# Tuning a minibinder against a Burkholderiales SMI1-KNR4 protein

The starting design is a 66-residue minibinder, rich in arginine, with no reliably defined position on its target, an SMI1-KNR4 cell-wall protein from Burkholderiales.

Target sequence: MPSIRDLAEKHPELLRGDRKETEDRLSAVEKALDVRLPPDVRWLLLECGYGAVHAVSNIQQSIDDTFRFRASAGLDPRYVVLDDKGDAGVVLLDTSDESGPVVWADWRSAGLLHTGTGDSELFKSFSAWVEDRILDLGDE

Starting binder: SRAELRREVRALVERYPFISVDIAEALPPDSPLYRARRDELVRRLRRHIPRLPFSFLRRVYRLRRR

Modelled complex:
């Protein structure tokens, strides 16, 4: 299974963006949400920023999105919203696992993930999610 | 199959013309405009055909991945 670094080396034009995050800004996100970002997420945002794959839309926006889902949908505090696609679903990072699993779920069921019900797709790690985004940009 | 999915989406758009969104193949897949058009198609499908399962909407979202 390729690491996030392997993916960035193989696909620099897709993962590397113009703007990178800083340690201070990521620490502020972690403090605001009371979470610890998995290492591959931190690495991507610090070293690559926001590339064309759009694996993370805007980690600063994740603060507001995560609080909104916590308040309105009962989202478990371990999750961080990486990308709110609206009716196309919500992309949730599981911060309780260092591999950074990702769930692409219906927003209606974002607070019900613990029940095993609902229609969602699981990516076993953050690098698996990024690889899915790379494939989305390819014309396979 | 992807061909079946494309036919299903095309049939829905023909039946419900107000769902139609131009997802022009000329748009780069990494562009914000392409993403916005794809999001709008899914939004219209869900809004006007609410019984569609979310798994179908995820497939539509990946339509270019054929």
């Amino acid at each position: 299974m390729p690491s996030i670094r392997d993916l960035a080396e193989k696909h620099p034009e897709l993962l590397r963006g113009d703007r990178k995050e800083t340690e201070d800004r990521l620490s502020a996100v972690e403090k605001a949400l009371d979470v610890r970002l998995p290492p591959d997420v931190r690495w991507l945002l610090l070293e690559c920023g926001y590339g064309a794959v759009h694996a993370v839309s805007n980690i600063q926006q994740s603060i507001d999105d995560t609080f909104r889902f916590r308040a309105s949908a009962g989202l478990d505090p371990r999750y961080v919203v990486l990308d709110d696609k609206g009716d196309a679903g919500v992309v949730l990072l599981d911060t309780s696992d260092e591999s950074g699993p990702v769930v692409w779920a219906d927003w209606r069921s974002a607070g019900l993930l613990h029940t095993g019900t609902g229609d969602s797709e699981l990516f076993k790690s953050f690098s698996a999610w990024v690889e899915d985004r790379i494939l989305d940009l390819g014309d396979e | 199959s992807r061909a079946e999915l494309r036919r299903e989406v095309r049939a829905l758009v023909e039946r419900y013309p107000f769902i139609s969104v131009d997802i022009a193949e000329a748009l780069p897949p990494d562009s914000p405009l392409y993403r916005a058009r794809r999001d709008e198609l899914v939004r219209r499908l869900r809004r006007h055909i609410p019984r569609l399962p979310f798994s179908f909407l995820r497939r539509v979202y990946r339509l270019r991945r054929r």

All structures and changes in binding described here come from computation, not experiment. Each candidate makes one or more swaps in the incumbent, the best binder so far, and is compared with it.

## Helix 2 and the neighboring helix 3

The first candidate swaps R to Y at position 37 and H to A at position 48, and predicted affinity increases. The binder now has a defined pose, yet neither of these helix 2 residues makes steady contact with the target. The contacts don't explain the gain, and neither swap can be credited alone. Both carry forward.

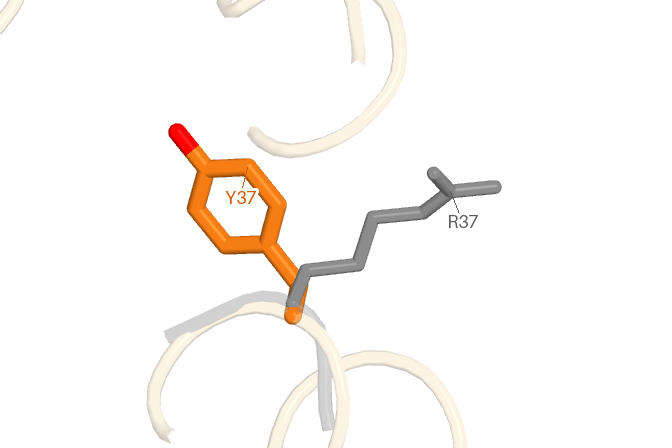
R to Y at position 37, with the old side chain gray and the new one orange; target residues, blue in close-ups, are too distant to appear here. Throughout, dashed lines are the polar contacts of just the one model drawn; the description keeps to bonds found in a majority of the models.

Swapping F to Y at position 54, in helix 3, makes predicted affinity much lower. The incumbent's F54 nestles against the target's A88, G89, W104, A105, D106 and D119, and its backbone hydrogen bonds to D119. With tyrosine, the binder can't be placed reliably. The only addition is a hydroxyl, which suggests a snug site with little room at the ring's tip.

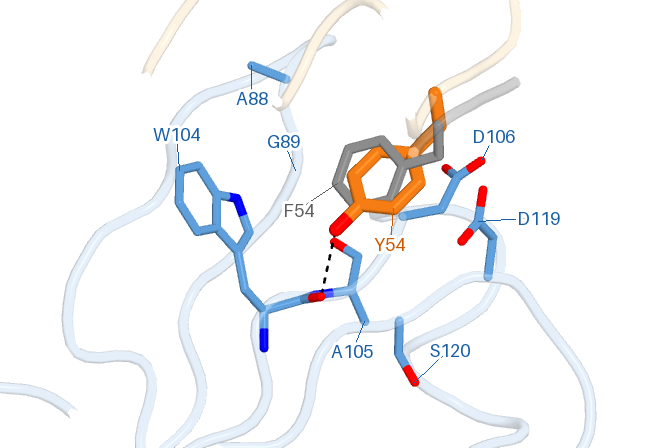
F to Y at position 54, among target residues including A88, G89, W104 and D119.

The next candidate combines R to Y at position 35 with L to K at position 57, and is computed to be strongly unfavorable. In the incumbent, R35 rests against target H54, while L57 only grazes target D87. Putting a lysine near that aspartate might seem attractive, but the pose becomes uncertain, and either swap could be responsible.

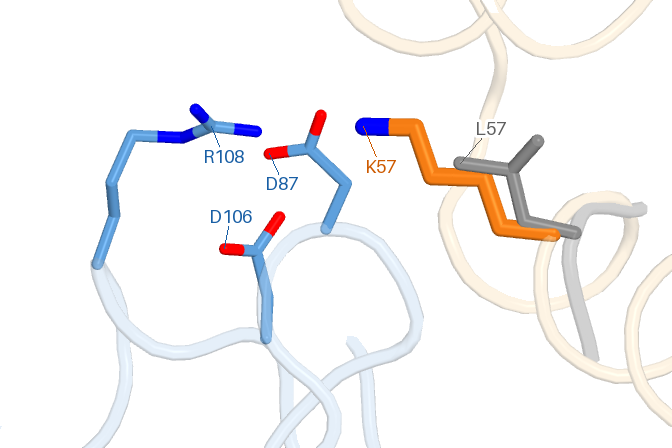
L to K at position 57, near target D87, D106 and R108.

## The arginines facing the target's C-terminal region

With R to L at position 64, predicted affinity decreases. R64, in the binder's tail, hydrogen bonds to the backbone of target D136 and L137. A leucine side chain can't donate hydrogen bonds, which may be why this candidate has no clear pose.

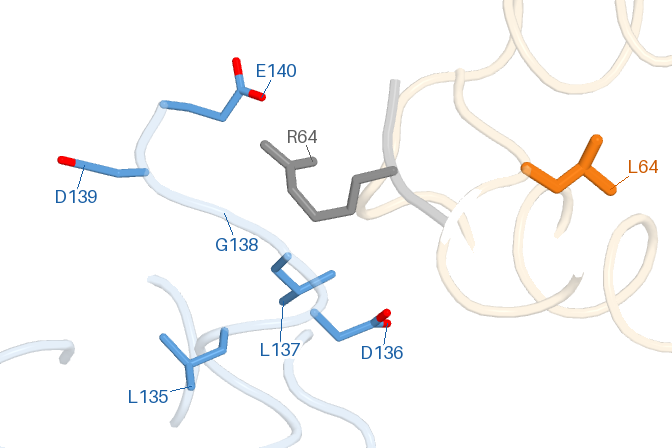
R to L at position 64, laid onto the earlier pose beside target L135 through E140.

Changing R to E at position 58 is predicted to be very harmful. Binder R58 lies against the target's W104, S120 and E121 and forms salt bridges with D119 and E121. Glutamate leaves the docking unresolved, probably because it turns attraction to this acidic patch into repulsion.

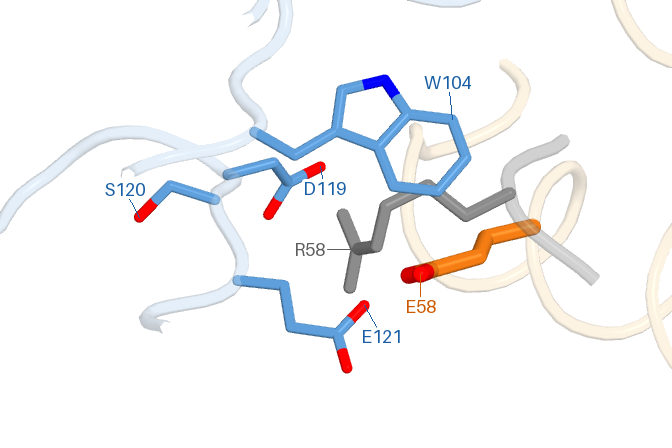
R to E at position 58, with target W104, D119, S120 and E121.

Over in helix 2, R to M at position 38 lowers predicted affinity. Binder R38 forms a salt bridge with target D136 but also sits near the positive charge of target R133. Methionine removes both the attraction and the repulsion, and no dependable pose remains. The salt bridge appears to be worth more than the repulsion costs.

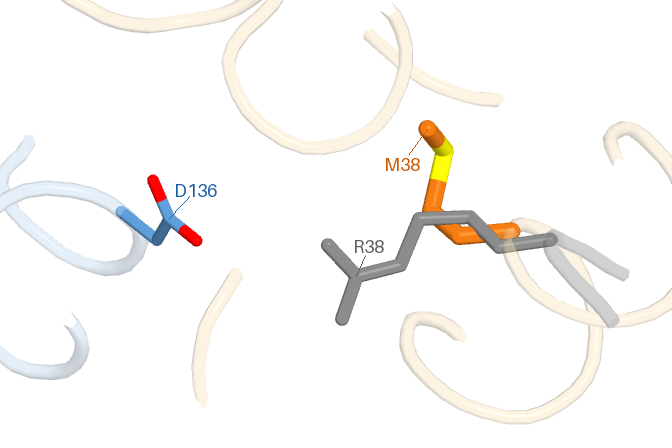
R to M at position 38, next to target D136.

For R to M at position 62, predicted affinity is far lower. Binder R62 leans on the target's W104 and pairs with its E121 and D132, again close to target R133. The methionine variant has no settled placement. It keeps a long, flexible side chain that could in principle cover tryptophan, so the missing charge is the likelier problem.

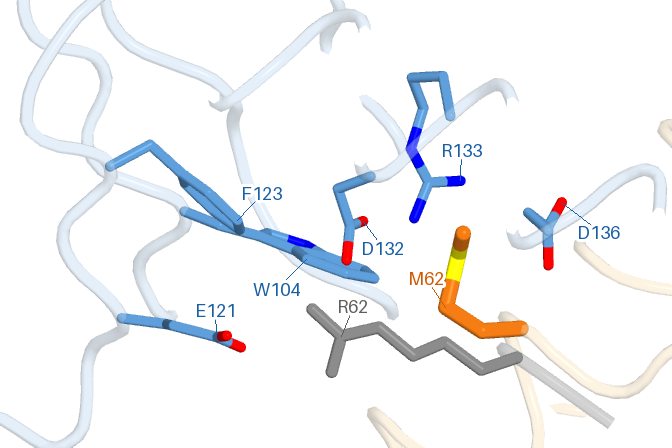
R to M at position 62, laid onto the earlier pose near target residues including W104, E121, D132 and R133.

Another candidate swaps R to Y at position 38 and is computed to be highly unfavorable. Tyrosine, like methionine, can't form the salt bridge to target D136, and the pose is again uncertain. Its rigid ring might also fit less easily, which could account for the larger loss.

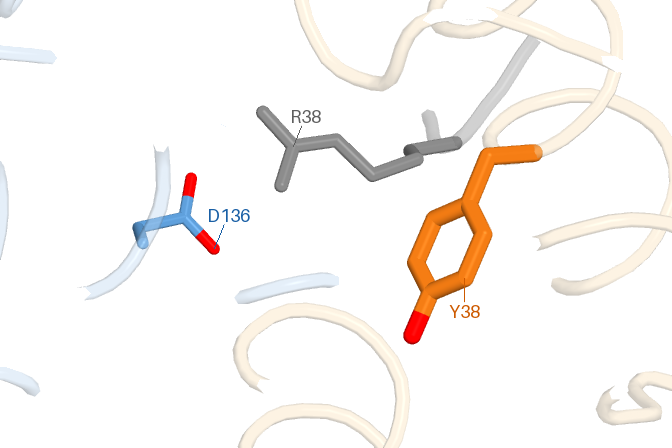
R to Y at position 38, laid onto the earlier pose beside target D136.

## Where helix 2 meets target residues 85 to 88

Swapping V to L at position 42 is predicted to be harmful. Binder V42 sits against target D87 and A88, whereas the leucine version can't be positioned with confidence. Both side chains are hydrophobic, so size or shape probably makes the difference.

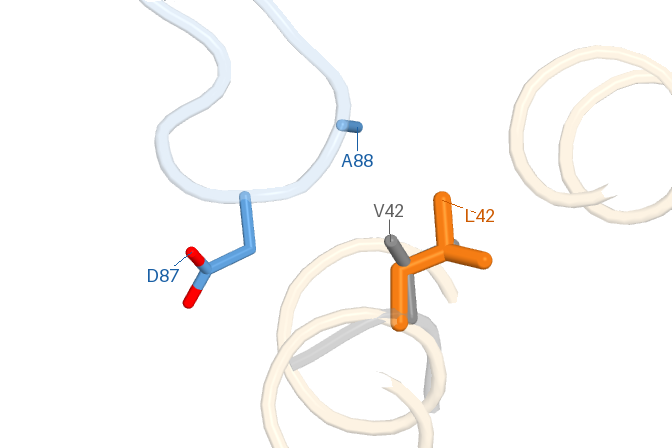
V to L at position 42, beside target D87 and A88.

One helical turn away, D to R at position 39 gives higher predicted affinity. Binder D39 only brushes target K85, while R39 packs against it, although binder R43 loses its packing on target D87. Arginine beside lysine looks odd, but their long carbon stems can touch while the charged tips point apart. The added positive charge may also suit a target that is acidic overall. This candidate becomes the incumbent.

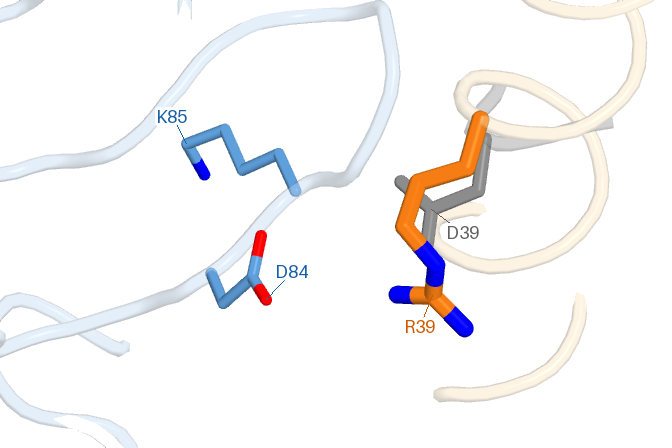
D to R at position 39, with target D84 and K85.

## The loops and the start of helix 3

On this new background, F to Y at position 54 sharply decreases predicted affinity. Phenylalanine still occupies the site around target A88, G89 and W104, and tyrosine again leaves the pose undefined. The change in helix 2 apparently does nothing to accommodate the hydroxyl.

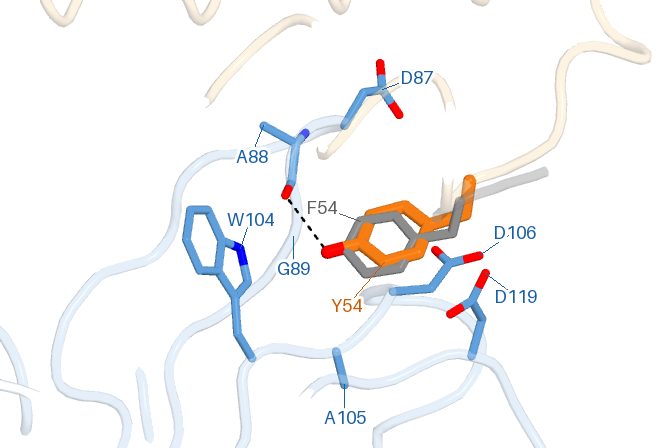
F to Y at position 54, with target residues including D87, A88, W104 and D119.

A loop swap, D to P at position 30, is computed to be unfavorable. Proline keeps the aspartate's contact with target A52 and also reaches target L137, while binder R64 gains a hydrogen bond to the backbone of target D139. These added contacts don't explain the loss, though proline's restricted backbone may strain the loop. D30 stays.

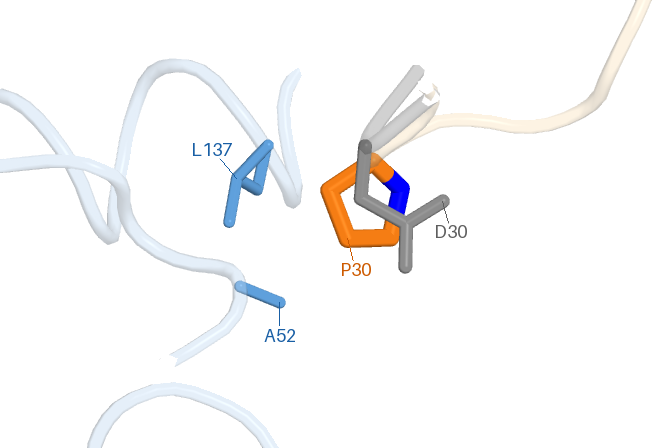
D to P at position 30, near target A52 and L137.

In another loop swap, F to G at position 18, predicted affinity is much higher. Neither residue touches the target consistently, and binder R64 stops packing against target D136, so the contacts offer no explanation. Glycine may let the loop turn more comfortably and help position the helices, but that is conjecture. G18 joins the incumbent.

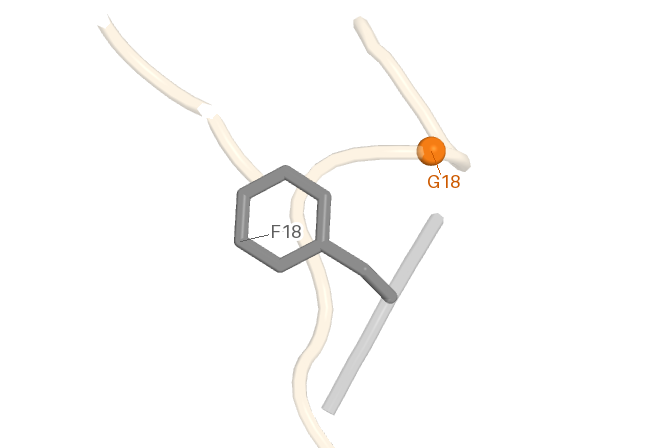
F to G at position 18, with the old binder laid onto the new pose and no target residue near enough to draw.

Pairing D to P at position 30 with F to Y at position 54 is predicted to be very harmful. In the incumbent, D30 touches target A52 and F54 fills the site beside target W104; the candidate has no trustworthy pose. Each swap has already lowered predicted affinity alone, so both may contribute.

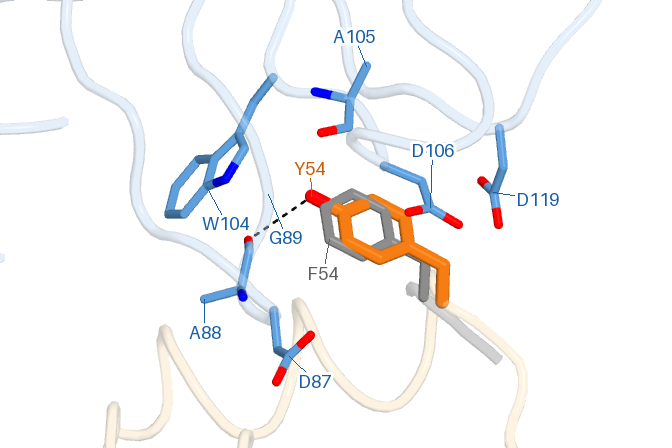
F to Y at position 54, surrounded by target residues including A88, W104, A105 and D106.

The swap of S to D at position 55 leaves predicted affinity essentially unchanged. Binder S55 hydrogen bonds through its backbone to target D119, while aspartate makes only glancing contact there. That bond seems either to matter little or to be compensated. The incumbent keeps its serine.

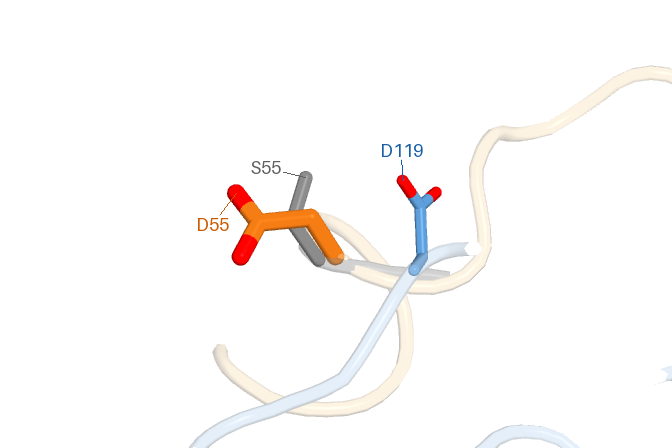
S to D at position 55, beside target D119.

Made alone on the incumbent carrying G18, F to Y at position 54 gives far lower predicted affinity. This time there is a pose to inspect. Tyrosine retains most of phenylalanine's packing and hydrogen bonds to target W104 and the backbone of target A88. However, it loses the packing on W104 and the backbone hydrogen bond to target D119.

Elsewhere, binder R46 loses its salt bridge with target D106 and binder R58 its packing on target E121, though binder R38 is no longer close to target R133. Making room for the hydroxyl seems to disturb the interface more than the new hydrogen bonds can repay. F54 stays.

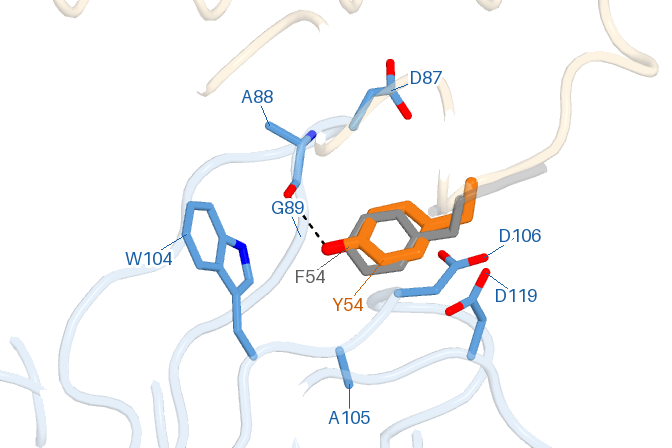
F to Y at position 54, with target D87, A88, G89, W104, A105, D106 and D119.

## The interface as a whole

The best design carries R to Y at position 37, H to A at position 48, D to R at position 39 and F to G at position 18. Its predicted affinity is much higher than that of the starting design, and its modelled interface is well defined.

Final binder: SRAELRREVRALVERYPGISVDIAEALPPDSPLYRAYRRELVRRLRRAIPRLPFSFLRRVYRLRRR

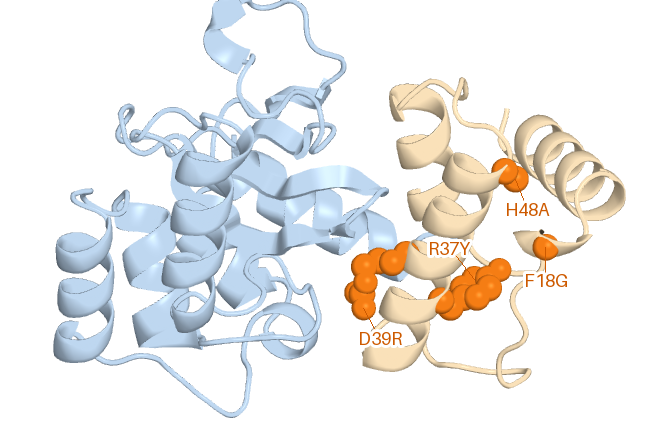
The final complex, with the target pale blue, the binder pale orange and the side chains that differ from the start as orange spheres.

The predictions favor a compact packed center bordered by positive charge. On the binder, that means phenylalanine at position 54 beside target W104, and a small hydrophobe such as valine at position 42. Binder Y61 also contacts W104 and hydrogen bonds to target K85, although no swap tests it.

Around that center, they favor arginine at binder positions 38, 58 and 62 for salt bridges, at 64 for hydrogen bonds to the target backbone, and at 39 against target K85. Binder R2 and R46 add further, untested salt bridges. Away from the interface, they favor glycine at 18 and the pair Y37 and A48.

The changes predicted to hurt, and so to avoid, are a hydroxyl on the ring at 54, leucine at 42, proline at 30, the combination of Y35 and K57, and neutralizing or reversing the arginines that face the target's acidic C-terminal region.